User: The target is a DUF1905 domain-containing protein from Rhizobiaceae: MSATGQVIRFEAEVIRFDGAGGWHAVFLPDDAASEARFFGRPNALGSIAVIVDVNTSSARTSLFPDKQRQSFLLPLNARLRKDAEITAGDRIAVVLTLID

The starting nanobody, numbered sequentially like the target, is: QVQLQESGGGLVQAGGSLRLSCAASGHTDDTFAMGWFRQAPGKEREFVGAIRLYGDITSYADSVKDRFTISRDNAKNTVYLEMNNLKPEDTAVYYCAADEDFASSGRSPSDYDYWGQGTQVTVSS

Backbone model:
Amino acid sequence: MSATGQVIRFEAEVIRFDGAGGWHAVFLPDDAASEARFFGRPNALGSIAVIVDVNTSSARTSLFPDKQRQSFLLPLNARLRKDAEITAGDRIAVVLTLID
Amino acid sequence: QVQLQESGGGLVQAGGSLRLSCAASGHTDDTFAMGWFRQAPGKEREFVGAIRLYGDITSYADSVKDRFTISRDNAKNTVYLEMNNLKPEDTAVYYCAADEDFASSGRSPSDYDYWGQGTQVTVSS
């Protein structure tokens, strides 16, 4: 078995944001956010690359830091939402794999 | 599915200012960052700056830092490049780019999925 980056598991509610052209996203709960801060490697724009798994669907995406909430926003792109049958208000189980 | 249109280019004297606009249309729901690049004759396309739309976090090339500012309209579909204290070496075609797949650094052209056709900026001595 090949080792990959750190894995972070949590549940969160899907929210629609106005400020990103109608993005759908979740915020990481405190424990997951702490793991992401400790193990994550932010790029020049402060984002941390991850692979997200929800239900049986997977996508490459990034965690965006949110200093106001001392957490990260995890955007859910249109393809992932369609494949995983996700809508705003759903509570979802998320598995993140941090990418080195 | 995203279309980008730059505007605001032109001829300006050294030391002057110019503001470029990049209007995005189409399916912009998954646009997470917008970048500005430029290409002078005989040179490779080079990074100028980028903005991450969540939180309006910006990053700039060293050569333009403190002279150029990236911002966006509250309407969320237009990004600006305000260029101050322009120099002849800033002469180039300026391109706007959009990232839907989360650029690793946002500084490479390969990090961006959609591109505008470019707008010419010419800075005279």

Expert: The structures here are modeled, so every effect on binding is a prediction and not a measurement.

User: The first step changes the nanobody's aspartate 29 to serine, aspartate 30 to serine, phenylalanine 32 to asparagine and tyrosine 54 to phenylalanine. What happens?

Expert: It underperforms the starting design in silico. Originally, Phe32 in CDR1 rests against the target's Trp23, Phe64 and Pro75, while Tyr54 in CDR2 hydrogen-bonds to target Asp66. Asparagine offers less hydrophobic surface, and phenylalanine lacks the hydroxyl for that bond. The variant has no reliable binding pose, so these explanations remain inferences.

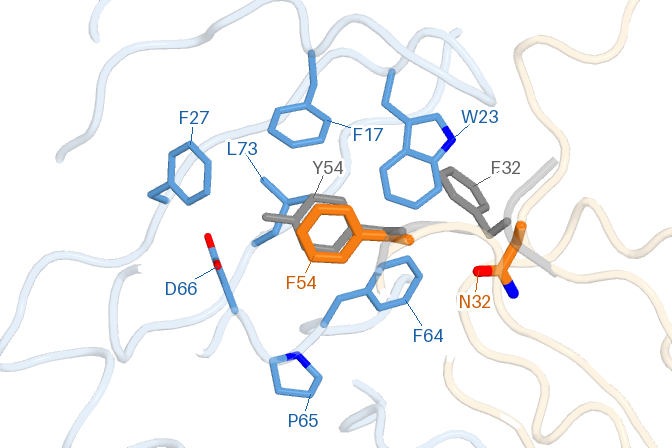
Tyrosine 54 to phenylalanine and phenylalanine 32 to asparagine near target Trp23, Phe64 and Asp66, with old side chains gray, new ones orange and target residues blue. Throughout, dashed lines are the polar contacts of just the one model drawn; a bond that most other predictions lack is treated as absent in the text.

User: What about threonine 31 to aspartate with arginine 52 to glutamine?

Expert: Computed binding goes down. The backbone of binder Thr31 bonds to target Trp23, and binder Arg52 lies against target Leu45 and Phe64, also bonding to the Leu45 backbone. Glutamine may cover that hydrophobic pair poorly, but the new contacts are uncertain.

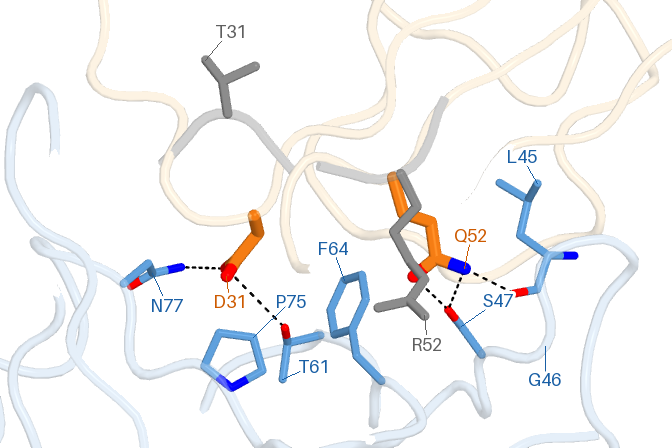
Arginine 52 to glutamine and threonine 31 to aspartate, with target Leu45, Phe64 and Pro75.

User: And phenylalanine 32 to leucine with tyrosine 54 to phenylalanine?

Expert: This ranks worse, with no dependable pose. Leucine stays hydrophobic but gives up the flat ring that meets the target's Trp23 and Phe64. Position 54 again loses its hydroxyl, so either mutation could be responsible.

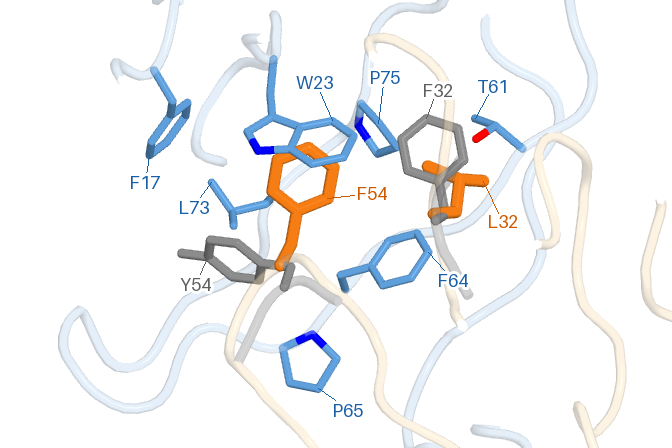
Tyrosine 54 to phenylalanine and phenylalanine 32 to leucine among target Phe17, Trp23, Phe64 and Leu73.

User: How does aspartate 29 to glutamate fare alongside arginine 52 to tyrosine?

Expert: The pair is predicted to be deleterious. Binder Asp29 reaches target Trp23 through its backbone, so a longer side chain has no obvious benefit. A rigid ring at 52 may fit poorly where flexible arginine lay, though the model cannot place this variant with confidence.

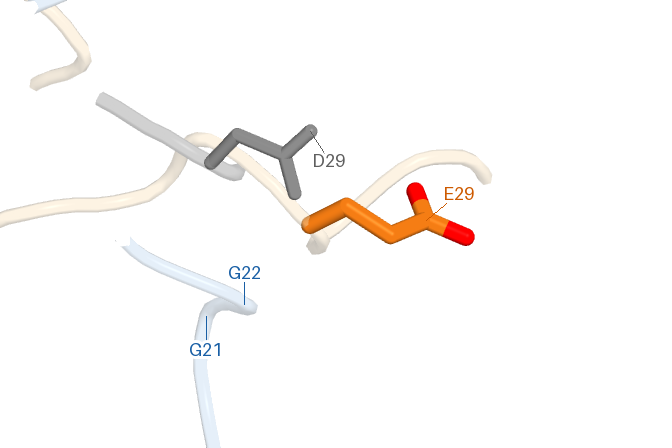
Aspartate 29 to glutamate beside target Gly21 and Gly22.

User: Suppose aspartate 30 goes to tyrosine and arginine 107 to methionine.

Expert: It ranks worse, and its position on the target is unresolved. Binder Asp30 sits against target Asn77 and bonds to the backbone of Ala78, in a helix. A small carboxylate suits a backbone NH, and tyrosine probably cannot reproduce that geometry. Arg107, in CDR3, only grazes target Ala44.

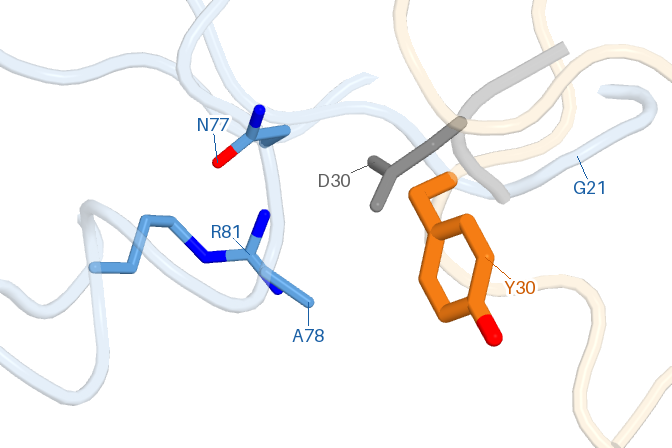
Aspartate 30 to tyrosine near target Asn77, Ala78 and Arg81.

User: Next come aspartate 29 to tyrosine, threonine 31 to histidine and isoleucine 57 to phenylalanine.

Expert: Together they underperform in silico. Binder residues 29 and 31 meet target Trp23 through their backbones, and Ile57 just brushes target Leu45. The added rings might crowd these spots, but no trustworthy pose emerges to show it.

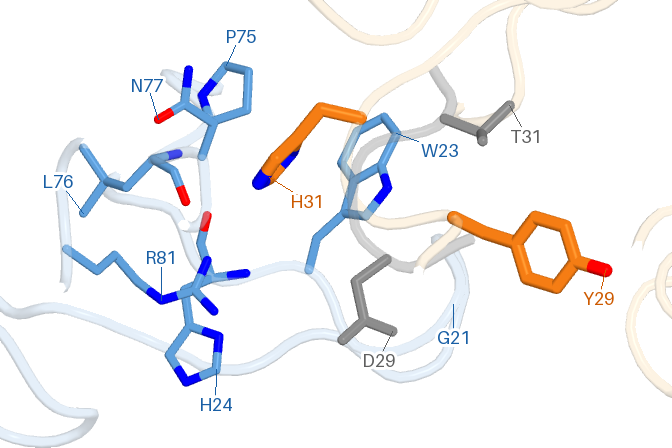
Aspartate 29 to tyrosine and threonine 31 to histidine, overlaid on the earlier design's pose near target Trp23 and Asn77.

User: What do arginine 52 to lysine and phenylalanine 102 to proline do?

Expert: They lower computed binding and leave the pose uncertain. Lysine keeps the charge but not arginine's broad hydrogen-bonding tip. Phe102, in CDR3, lies on the target strand at Thr61 and Ser62, and proline would remove that ring and constrain the loop. The starting sequence remains the best design so far.

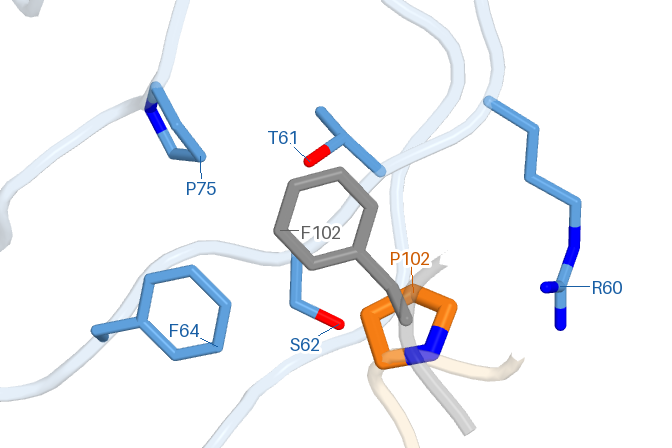
Phenylalanine 102 to proline, with target Thr61, Ser62 and Phe64.

User: How about alanine 33 to isoleucine and arginine 107 to leucine?

Expert: This outperforms the start in silico and becomes the best design so far. Binder Ala33 hardly reaches target Leu45, whereas Ile33 nestles against it, as does binder Ser59 now. Leu107 makes no lasting target contact. Better burial of Leu45 is a plausible cause, although removing the arginine may also matter.

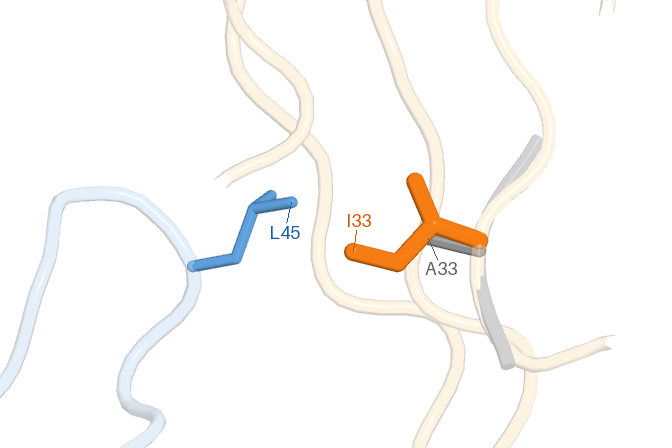
Alanine 33 to isoleucine beside target Leu45.

User: From there, what about aspartate 30 to histidine, threonine 31 to leucine and phenylalanine 102 to tryptophan?

Expert: Computed binding falls sharply, and no convincing pose remains. In the best design so far, Phe102 fits among target Thr61, Phe64, Pro75 and Asn77, where tryptophan may be too large. The carboxylate that bonds to target Ala78 is also gone.

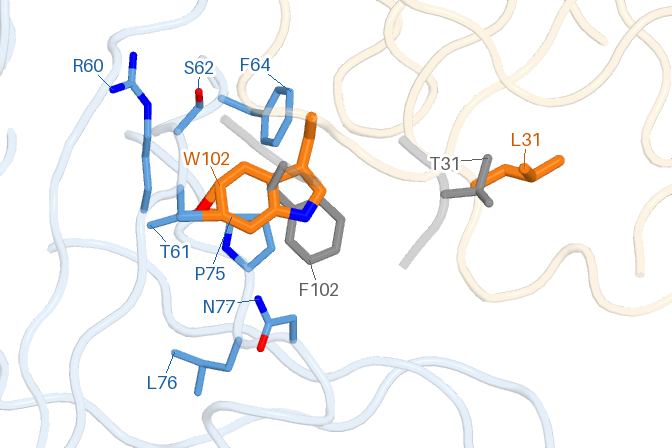
Phenylalanine 102 to tryptophan and threonine 31 to leucine near target Thr61, Phe64, Pro75 and Asn77.

User: And phenylalanine 32 to glutamate with alanine 103 to aspartate?

Expert: That ranks far worse. Binder Phe32 covers target Trp23 and Phe64, and burying a charge there would likely be costly. Binder Ala103 touches target Arg60 and Thr61, so aspartate might conceivably pair with the arginine, but the modeled complex is too uncertain to tell.

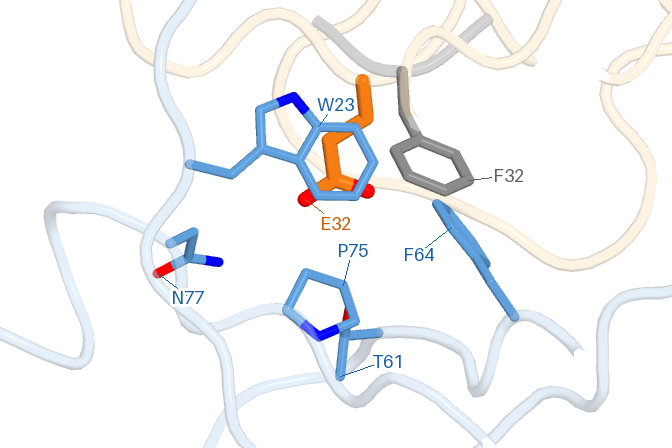
Phenylalanine 32 to glutamate, with target Trp23, Phe64 and Pro75.

User: What if phenylalanine 32 to leucine is paired with arginine 52 to lysine?

Expert: The combination is predicted to be deleterious, again without a settled pose. Both original residues contact target Phe64, with Arg52 also touching Leu45 and Pro65. Even chemically similar replacements may disturb this packing, though neither mutation is tested alone.

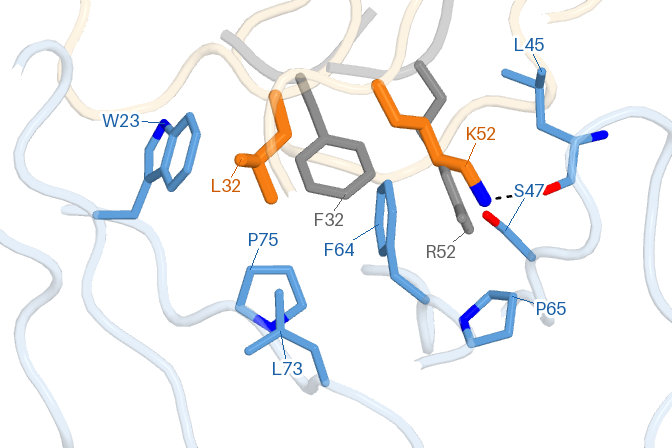
Arginine 52 to lysine and phenylalanine 32 to leucine around target Trp23, Leu45 and Phe64.

User: The next step is arginine 52 to isoleucine with serine 59 to asparagine.

Expert: Computed binding goes up, and both mutations carry forward. Ile52 keeps the contacts with target Leu45 and Phe64 but not Pro65, while Asn59 touches Leu45 as serine did. Binder Ile33 now reaches target Phe64, and Ile57 reaches Pro65 and Lys67. A compact, uncharged side chain at 52 plausibly suits this hydrophobic patch.

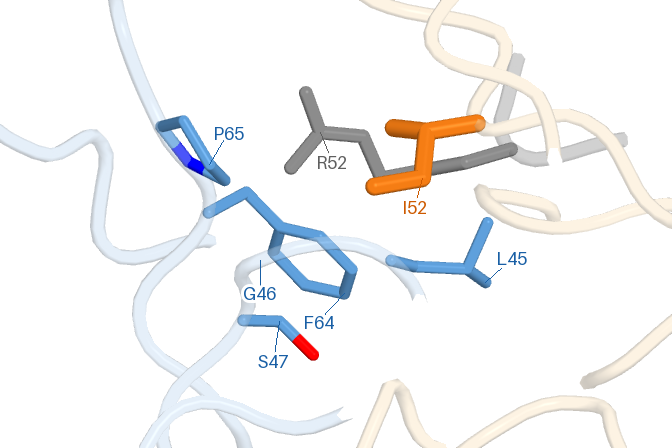
Arginine 52 to isoleucine, with target Leu45, Phe64 and Pro65.

User: Then phenylalanine 32 to tyrosine, isoleucine 57 to serine and phenylalanine 102 to tyrosine?

Expert: The trio ranks better and is the new best design so far. Tyr32 keeps a ring on target Trp23 and Phe64, trading Leu73 for Pro75. Tyr102 gains a hydrogen bond to target Asn43 and stays by Phe64, but loses the backbone bonds to Ser62. Ser57 only skims target Leu45 and Pro65, while binder Ala50 now meets Leu45. With other contacts lost too, no single mutation can take the credit.

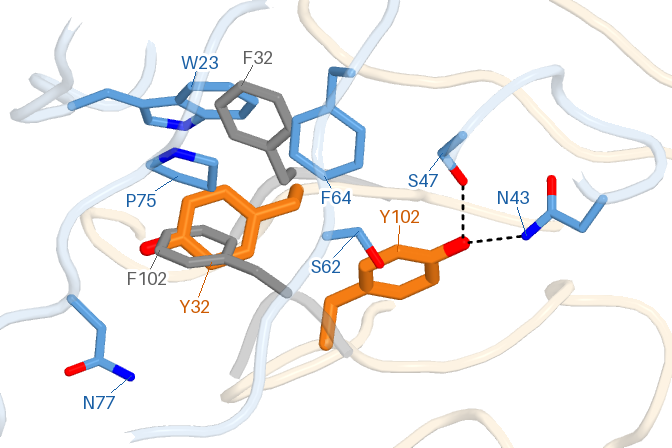
Phenylalanine 102 to tyrosine and phenylalanine 32 to tyrosine, with target Trp23, Asn43, Ser62 and Phe64.

User: What follows from threonine 31 to isoleucine and asparagine 59 to serine?

Expert: The variant underperforms in silico. Ile31 preserves the backbone bond to target Trp23, and Ser59 touches target Ala44 and Leu45 just as asparagine does. The contacts don't explain the drop.

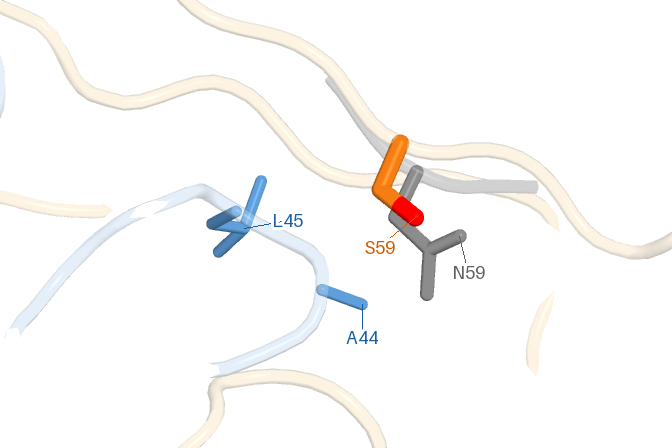
Asparagine 59 to serine beside target Ala44 and Leu45.

User: Consider aspartate 30 to phenylalanine, isoleucine 51 to glycine, isoleucine 52 to valine and alanine 103 to serine.

Expert: These are predicted to be strongly deleterious. The nanobody shifts on the target, Phe30 loses the bond to target Ala78, and the shorter Val52 keeps Phe64 but lets go of Leu45. Ser103 makes only glancing contacts. Ile51 has no stable target contact, so glycine there may act by loosening CDR2.

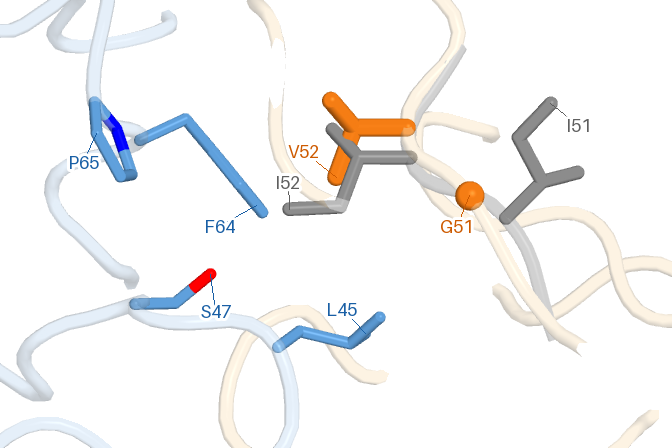
Isoleucine 52 to valine and isoleucine 51 to glycine near target Leu45 and Phe64.

User: How does threonine 31 to isoleucine do with serine 105 to proline?

Expert: It ranks worse. Ile31 still bonds to target Trp23 through its backbone, and Pro105 in CDR3 leans on target Asn43 as serine did. Binder Tyr54 even gains a contact with target Phe27, so the interface shows no clear cause.

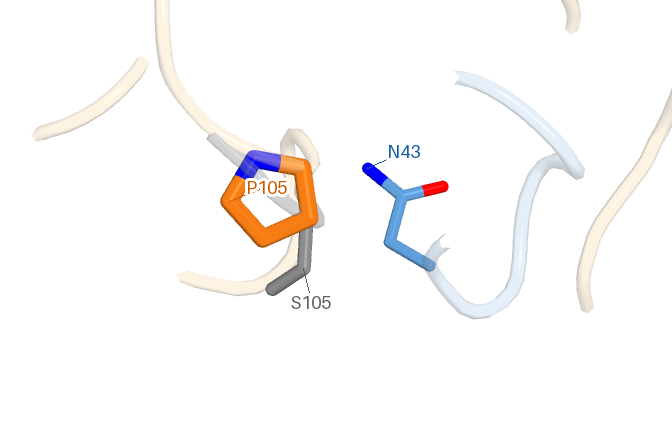
Serine 105 to proline beside target Asn43.

User: And threonine 31 to isoleucine, asparagine 59 to serine and serine 105 to proline together?

Expert: Computed binding goes down, even though the mutated positions keep their contacts and Ser59 adds a bond to the backbone of target Ala44. Ile31 is common to these three related variants, which suggests that threonine's hydroxyl matters, without proving it.

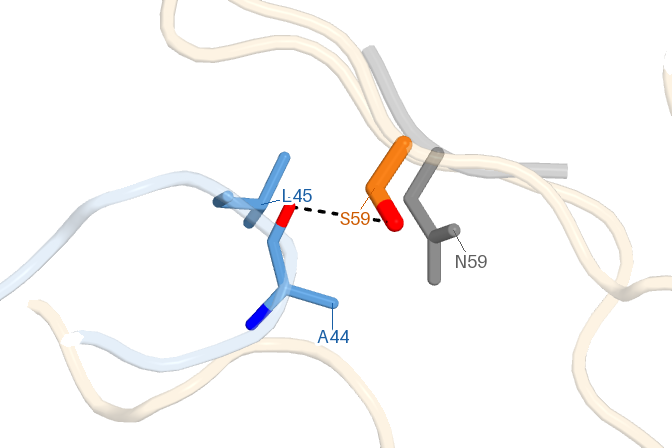
Asparagine 59 to serine, with target Ala44 and Leu45.

User: What about asparagine 59 to serine, aspartate 99 to asparagine, glutamate 100 to glycine and serine 105 to proline?

Expert: This outperforms the best design so far by a wide margin in silico, and replaces it. Ser59 stays against target Ala44 and Leu45, and Pro105 bonds through its backbone to target Asn43. Binder Ala103 forms a backbone-to-backbone bond with target Ser62, while Ile33 regains Phe64 and Leu53 regains Trp23.

Positions 99 and 100 have no persistent target contact before or after, so removing their charges and adding a flexible glycine may help CDR3 settle against the target strand. Thr31 is also retained here, and the contributions cannot be separated.

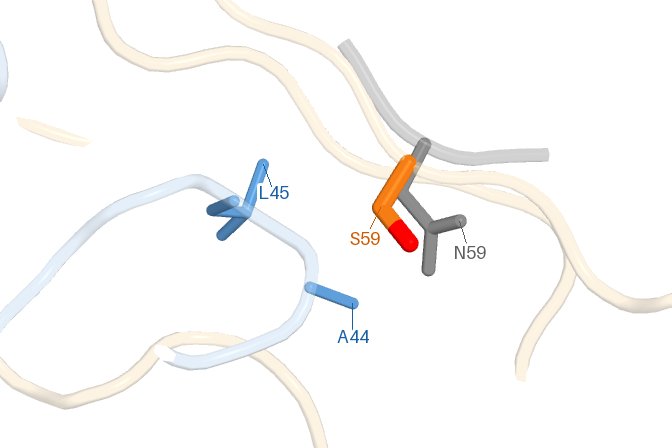
Asparagine 59 to serine next to target Ala44 and Leu45.

User: Which design is best overall, and what does this target want?

Expert: That last variant ranks far better than the start and has a confidently modeled interface: QVQLQESGGGLVQAGGSLRLSCAASGHTDDTYIMGWFRQAPGKEREFVGAIILYGDSTSYADSVKDRFTISRDNAKNTVYLEMNNLKPEDTAVYYCAANGDYASPGLSPSDYDYWGQGTQVTVSS

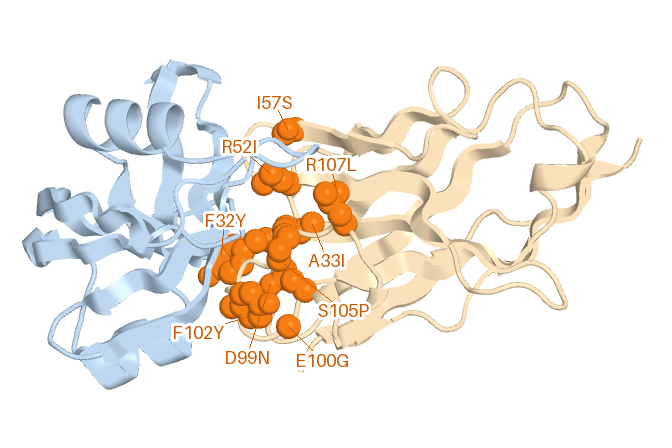
The whole final complex, with the target pale blue, the binder pale orange and side chains that differ from the start as orange spheres.

The predictions favor hydrophobic cover for the target's Trp23, Leu45 and Phe64. On the binder, that means an aromatic ring at 32 and isoleucines at 33 and 52, supported by Ala50, Leu53 and Leu107. Tyr54 adds both ring packing and a hydrogen bond to target Asp66.

Around this core, they favor small polar residues: Asp30 for the target's Ala78 backbone, Thr31 beside Trp23, and serines at 57 and 59 by Leu45. The preferred CDR3 has neutral residues at 99 and 100, Tyr102 against target Arg60, and backbone bonds from Asp101, Ala103 and Pro105 to target Asn77, Ser62 and Asn43, respectively.

The predictions argue against losing the ring at 32, placing bulky residues at 29 to 31, removing the hydroxyl at 54, or putting proline or tryptophan at 102. Because every step combines mutations, these preferences are inferred from groups of changes.